The target was a protein adenylyltransferase, possibly a single domain of the full enzyme. Its site consisted of an exposed β-strand, a neighbouring helix with both hydrophobic and charged side chains, and several polar loops.

Target sequence: MPFGIDASKNKLEDFCRRWKIREMSLFGSALRDDFTPESDIDILVSFFEDARWSLFDWVDMIEELKEITGREVDLVEQESLRNPFRRRTILANREIIYAATRS

Starting minibinder, 92 residues: QPKKKKKHYFLIKIEPLKDAEDEELRRRRRRWRGRTSKIYLGVDDDELDEIRDFAAYLSREAGYRVTVYEIEDDDEYKPTIYTFDGNGRRLR

Here is the predicted structure of the unmutated complex.
Amino acid sequence: MPFGIDASKNKLEDFCRRWKIREMSLFGSALRDDFTPESDIDILVSFFEDARWSLFDWVDMIEELKEITGREVDLVEQESLRNPFRRRTILANREIIYAATRS
Amino acid sequence: QPKKKKKHYFLIKIEPLKDAEDEELRRRRRRWRGRTSKIYLGVDDDELDEIRDFAAYLSREAGYRVTVYEIEDDDEYKPTIYTFDGNGRRLR
Repeated sequence: MPFGIDASKNKLEDFCRRWKIREMSLFGSALRDDFTPESDIDILVSFFEDARWSLFDWVDMIEELKEITGREVDLVEQESLRNPFRRRTILANREIIYAATRS
Repeated sequence: QPKKKKKHYFLIKIEPLKDAEDEELRRRRRRWRGRTSKIYLGVDDDELDEIRDFAAYLSREAGYRVTVYEIEDDDEYKPTIYTFDGNGRRLR
């Protein structure tokens, strides 16, 4: 796990279940060799279809993630990746840190 | 079914003012800490006014500079749709 995310794994799993996240990944600077303890992390999320979140919910998500990770966070909804080449590159190189299990 | 629920995609930048360490501004801020945060999300077409209201609220009530860009299909951002200055005043 990059940058020691394992120490927060239980909190991240709880976060993802509460926010109806299907998949959470790291990408961008968090996966680079020059990543430091002071670097921001880029988090990519996709939600289950019944998730409906207001903008204030998005702020709450970011604030929780900052508390869990101890870092500044940029939060990216996977659907908002509009450029097909950038989207393919990000998806091909992401590190999945949570994926929901279907019953 | 085209046109039933069109989504628009936005980058919302939320940043404390440069004097965010000022004690008055810090008291007015709720739970926001640190530097710039960015949110990239989709918003249904019938909820677009909520983005402006949200940005105005954060600026007025919590002293953040809030800048909103719309994301196009090639990730080219349109010019800033609007910016609020941390006192609830719209800059453009």

At the start, binder residues Lys38 to Gly42 ran alongside the target strand from Asp74 to Glu77. Hydrophobic binder side chains covered target Leu55, Phe56, Trp58, Val59 and Ile62, while an acidic binder loop met target Arg82, Asn83 and Arg86. All structures and outcomes here were computed by prediction, not measured. Each step made one or more swaps in the incumbent, the best design up to that point.

The first step was R33A/K38L/L41I. Binder Arg33 had only grazed the target, Lys38 had made backbone hydrogen bonds with target Asp74 and Leu75, and Leu41 had rested on target Leu55 and Trp58. Predicted affinity fell sharply, and no reliable binding pose remained. Disturbing the pairing strand at two places was a plausible cause, though no single swap could be blamed.

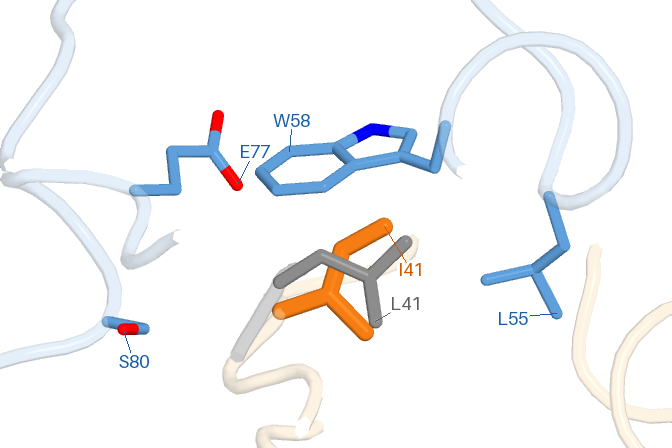
L41I beside target Leu55, Trp58, Glu77 and Ser80, with the old side chain gray, the new one orange and target residues blue. Dashes in these pictures mark polar contacts in a single prediction; the discussion ignores those that don't recur across predictions.

D73T changed a binder loop aspartate that formed a salt bridge with target Arg82 and a backbone hydrogen bond with target Asn83. This swap brought a steep fall in predicted affinity, and the binder could not be placed with confidence. Threonine, uncharged and β-branched, probably gave up the charge pairing and may have reshaped the loop.

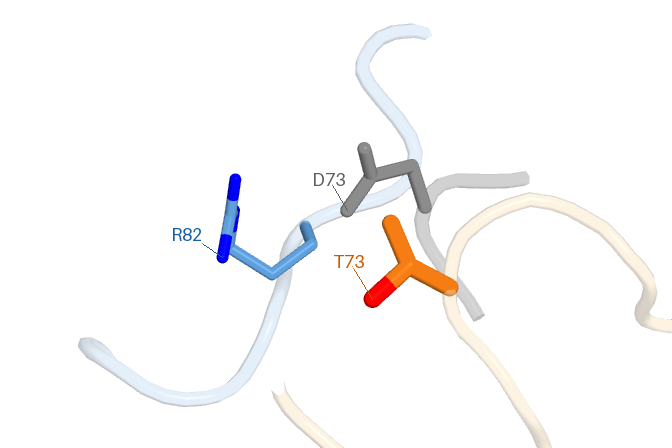
D73T beside target Arg82.

In Y9Q/L41R, binder Tyr9 had hydrogen-bonded to target Glu79 and lain against Ser80 and Arg82, while binder Leu41 had covered target Leu55 and Trp58. Modelled affinity fell far below the incumbent's, with no dependable pose. A charge pushed into a hydrophobic patch was a likely cost, as was the missing aromatic ring.

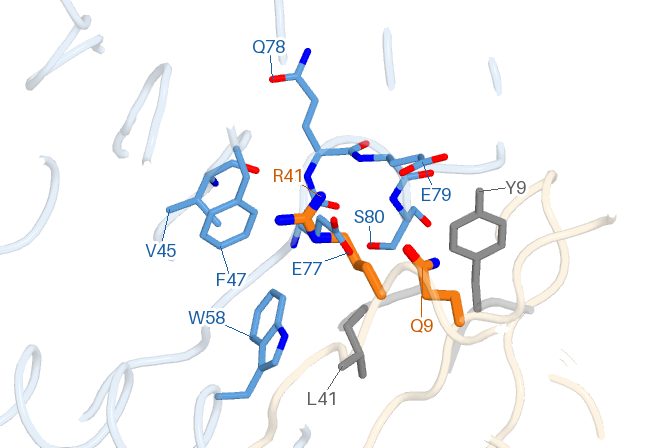
Y9Q/L41R laid onto the earlier design's pose, near target Trp58, Glu77, Glu79 and Ser80.

Next came R31L/Y40A/K78R. Binder Arg31 had brushed target Glu63, and binder Lys78 had no steady partner. Tyr40, in the binder's pairing strand, had bonded to the backbone of target Leu75 and Glu77 and leaned on Val76. Predicted affinity rose, and this design became the incumbent. Ala40 kept those contacts, suggesting that the ring was dispensable. The other swaps added none and binder Trp32 left target Val59, so the contacts did not explain the gain.

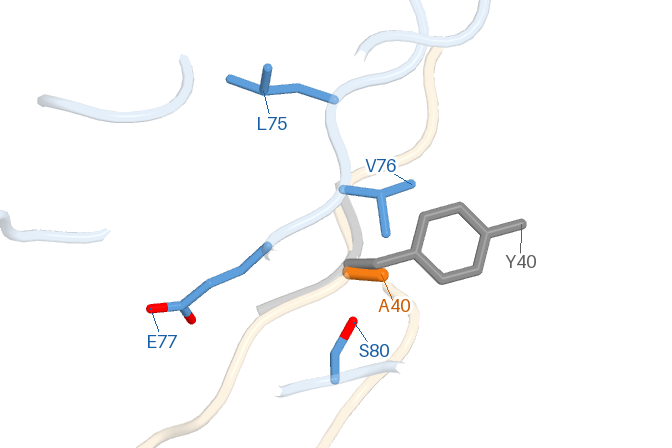
Y40A beside target Leu75, Val76 and Glu77.

I12L/G42R altered binder Ile12, which touched target Leu55, and binder Gly42, whose backbone bonded to target Glu77. The computed affinity fell heavily, and the pose became uncertain. Arginine may have crowded the end of the paired strands, although the reshaped side chain at position 12 could also have contributed.

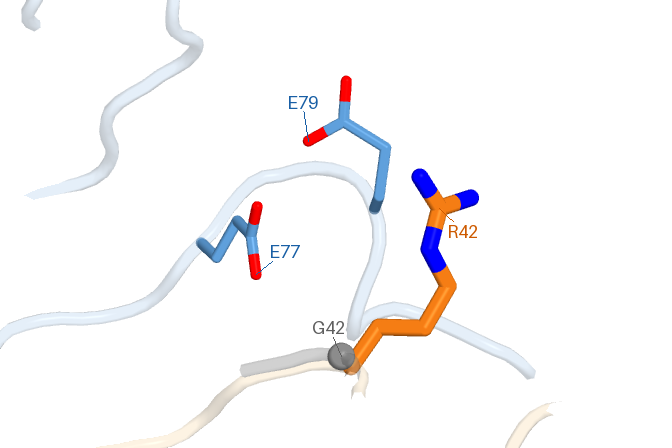
G42R beside target Glu77 and Glu79.

K7A replaced a lysine in the binder's first strand that formed a salt bridge with target Glu79. Predicted affinity fell. Ala7 made no lasting contact, binder Lys5 came near the like-charged target Arg82, and binder Asp74 lost its backbone bond to target Asn83. The missing charge pair was the simplest explanation.

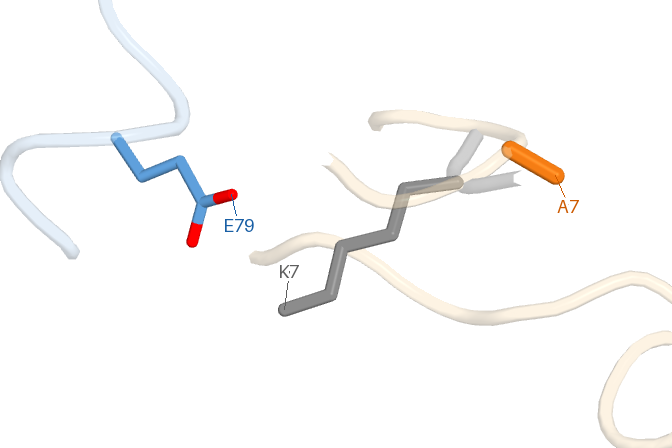
K7A beside target Glu79.

L41I/D75G revisited binder Leu41, on target Leu55 and Trp58, along with binder Asp75, which lay against target Arg82 and Asn83 and paired with Arg86. The result was a fall in modelled affinity. Ile41 kept the same hydrophobic partners, but Gly75 only skimmed target Asn83, and binder Trp32 came off target Glu63. The lost salt bridge, a looser loop or a subtly poorer isoleucine fit could each have mattered.

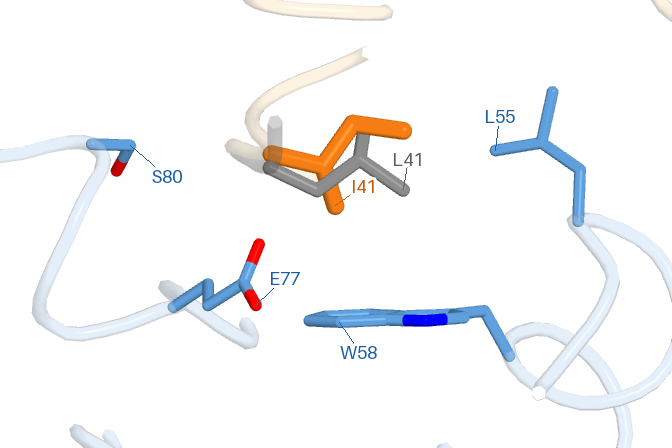
L41I with target Leu55, Trp58, Glu77 and Ser80.

A40N/E47N changed binder Ala40, on the target strand, and binder Glu47, a helix residue salt-bridged to target Arg52. Predicted affinity fell a long way, leaving no trustworthy pose. Asparagine tends to suit strands poorly and cannot replace glutamate's charge, so either swap may have done harm.

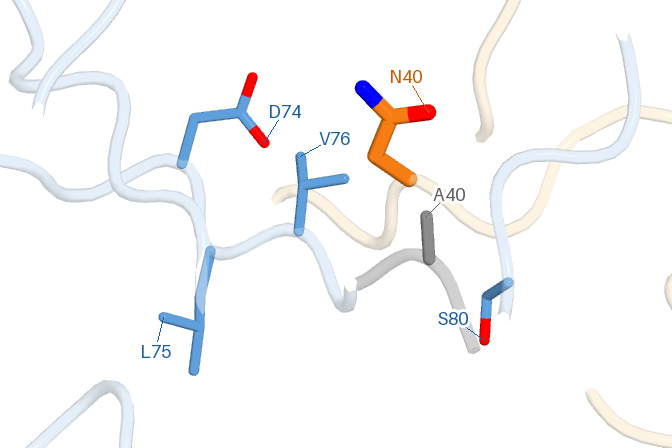
A40N beside target Asp74, Leu75 and Val76.

I14R replaced a binder strand residue that scarcely reached target Val59. Affinity was predicted to fall. Arg14 gained a salt bridge with target Glu72 but also sat near the positive target Lys66, which lost its hydrogen bond with binder Ser37. The disturbance around that lysine probably outweighed the new pairing.

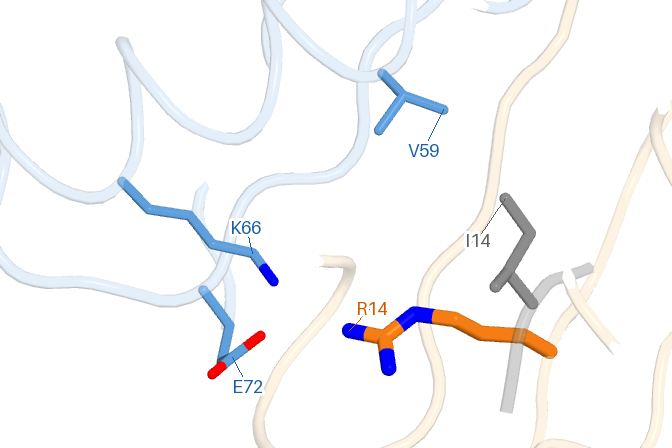
I14R with target Val59, Lys66 and Glu72.

D74E/D75N acted on the binder's acidic loop, where Asp74 made a backbone bond to target Asn83 and Asp75 met target Arg82, Asn83 and Arg86. Predicted affinity was essentially unchanged, and the incumbent stayed. Both new residues merely brushed target Asn83, so the salt bridge to Arg86 seemed dispensable in this pair of swaps.

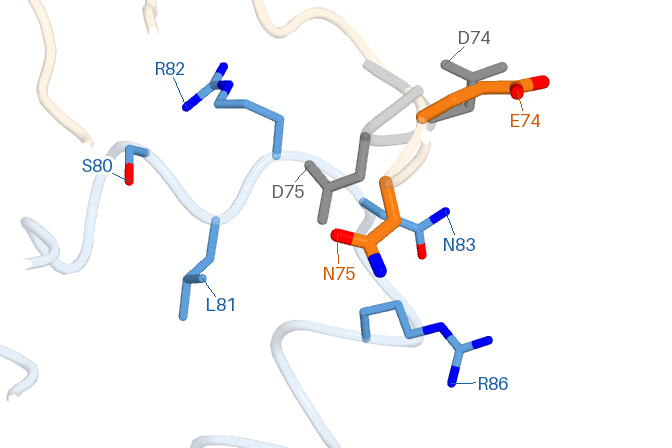
D74E/D75N beside target Arg82, Asn83 and Arg86.

K7L/R35Y/E72Q combined swaps at binder Lys7, the partner of target Glu79, and at two binder loop residues. Of these, Arg35 lightly touched target Glu72, and the binder's own Glu72 lightly touched target Arg82. Computed affinity fell. Tyr35 settled against target Glu72 and Gln72 stayed peripheral, but Leu7 hardly reached target Glu79, which also lost its hydrogen bond with binder Tyr9. A weaker hold on Glu79 would fit the K7A result, though the effects were not separable.

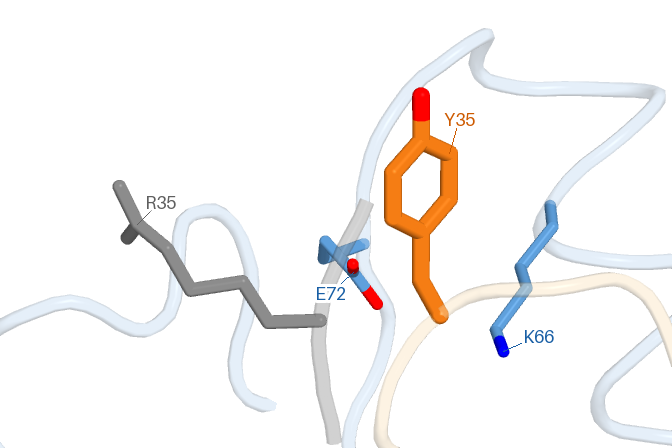
R35Y near target Lys66 and Glu72, with the old binder laid onto the new pose.

In R29W/W32L, binder Arg29 had been a loop residue without a steady partner, and binder Trp32 had lain on target Glu63 and Lys66. Predicted affinity rose, and both swaps were carried forward. Trp29 covered target Phe56 and Val59 and hydrogen-bonded to Asp60, while Leu32 touched target Val59 and Lys66 and made a backbone bond to Glu63. Binder Arg28 also gained a salt bridge to target Asp60, and binder Leu31 reached target Glu67. Together the swaps appeared to match this helix better, with an indole serving both its hydrophobic face and its acidic rim.

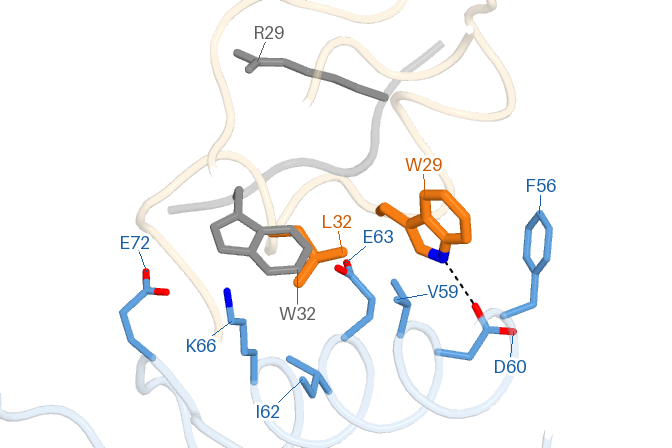
R29W/W32L with target Phe56, Val59, Asp60, Glu63 and Lys66.

F54D replaced a binder helix phenylalanine that sat against target Leu55, Phe56 and Val59. Modelled affinity rose greatly, giving a new incumbent. Asp54 stayed against Leu55 and Phe56 and hydrogen-bonded to the Leu55 backbone. Binder Leu58 now met the same two target residues, and binder Glu47 packed against target Arg52, although binder Leu41 left Leu55 and binder Tyr9 lost its bond to target Glu79. Leu55 lay at the start of a target helix, where backbone NH groups often lack partners, so aspartate probably capped that helix while Leu58 supplied hydrophobic cover.

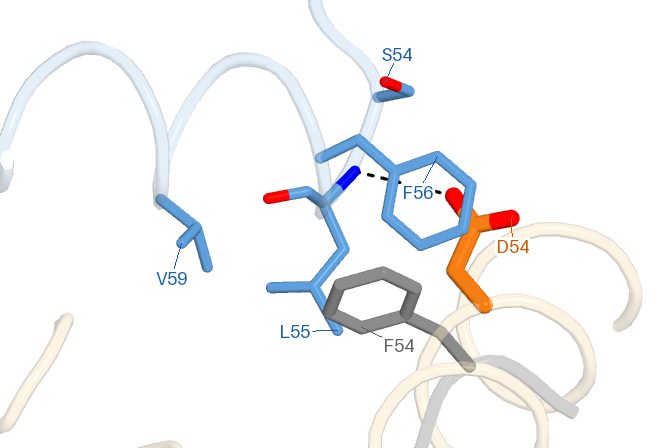
F54D beside target Ser54, Leu55, Phe56 and Val59.

K38R/D73P/D75G changed binder residues that by then formed salt bridges with target Asp74, Arg82 and Arg86, respectively. Predicted affinity fell. Arg38 kept the backbone bonds but not the salt bridge, while Pro73 and Gly75 made only glancing contact. Lost charge pairing was a likely cause, along with the lost backbone bond between binder position 73 and target Asn83.

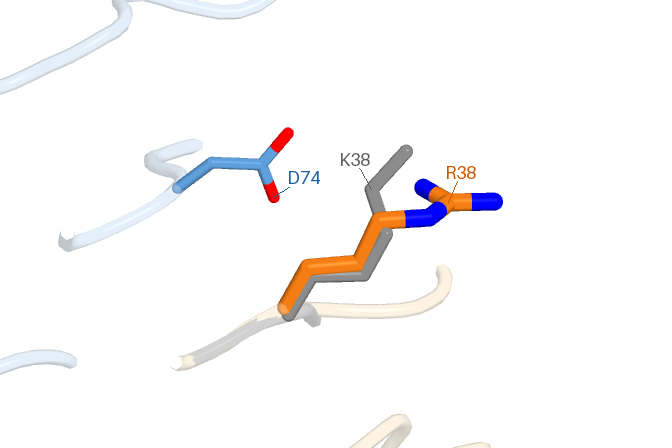
K38R beside target Asp74.

G42V/E72G involved binder Gly42, backbone-bonded to target Glu77, and binder Glu72, at the fringe of target Arg82. A fall in computed affinity followed. Val42 kept the bond and added contact with target Glu79 and Ser80, but binder Tyr9 came off Glu79, and Gly72 remained marginal. Valine may have displaced the tyrosine, or the new glycine may have loosened its loop.

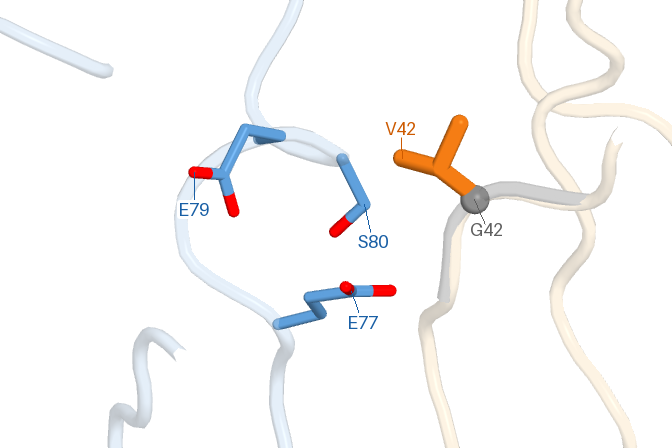
G42V with target Glu77, Glu79 and Ser80.

R35Y was then made alone, in an incumbent whose Arg35 formed a salt bridge with target Asp40 and rested on target Glu72. Predicted affinity fell steeply. Tyr35 only grazed Glu72, and binder Leu31 lost its backbone bond to target Lys66. This acidic patch apparently favored a long, positive side chain over a neutral ring.

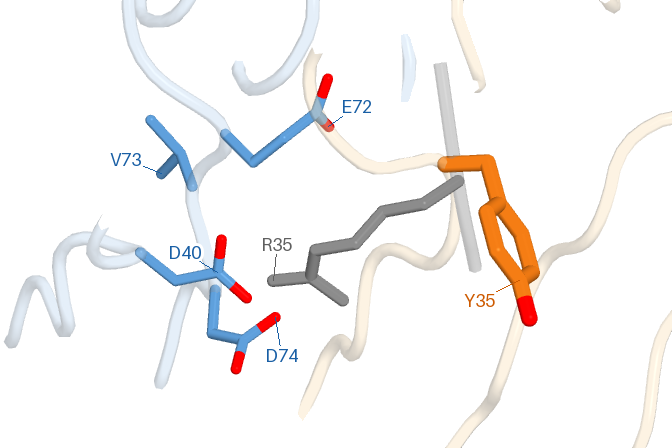
R35Y near target Asp40, Glu72, Val73 and Asp74.

K38R was also tried alone, replacing the binder lysine that paired with the charge of target Asp74 and the backbone of Leu75. Modelled affinity fell by a wide margin. Arg38 preserved the backbone bonds but lost the salt bridge, and binder Leu32 slipped off target Val59. Arginine's broader tip probably fitted less well despite its equal charge. The contacts did not explain why this swap cost more alone than within K38R/D73P/D75G.

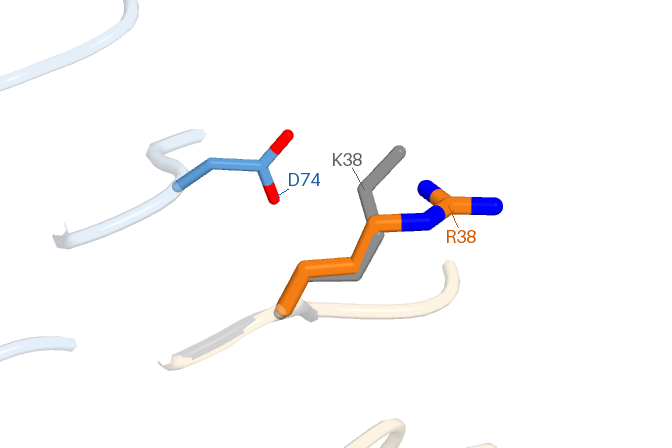
K38R with target Asp74.

The best design overall was the incumbent left by F54D, carrying R29W/R31L/W32L/Y40A/F54D/K78R. Its predicted affinity was far above that of the start, and its interface was modelled with confidence.

Final sequence: QPKKKKKHYFLIKIEPLKDAEDEELRRRWRLLRGRTSKIALGVDDDELDEIRDDAAYLSREAGYRVTVYEIEDDDEYRPTIYTFDGNGRRLR

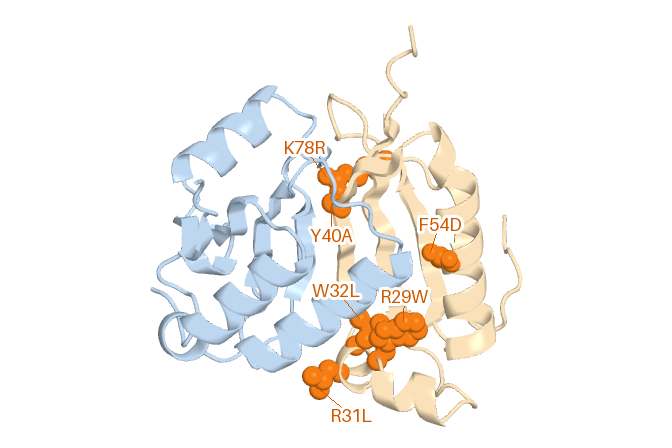
The whole final complex, with the target pale blue, the binder pale orange and side chains that differ from the start as orange spheres.

The predictions favored a binder strand paired with target Asp74 to Glu77, with lysine at binder position 38, hydrophobic Ile39 and Leu41 against target Trp58, and glycine at 42. Alanine was enough at 40. Along the target helix they favored binder Asp54 at the Leu55 backbone, the only gain traced to a single swap, with hydrophobic cover from binder Ile51, Tyr57 and Leu58 and the Trp29 and Leu32 pair. Around this core they favored complementary charges: binder Lys7 with target Glu79, Arg35 with target Asp40, and Asp73 with target Arg82. Binder Tyr9 and Glu47 also seemed worth keeping, though neither was tested alone. The predictions argued against arginine at binder positions 14 and 38, tyrosine at 35 and removing the charge at 7 or 73. Less directly, the combined swaps warned against a charge at 41 or added bulk at 42.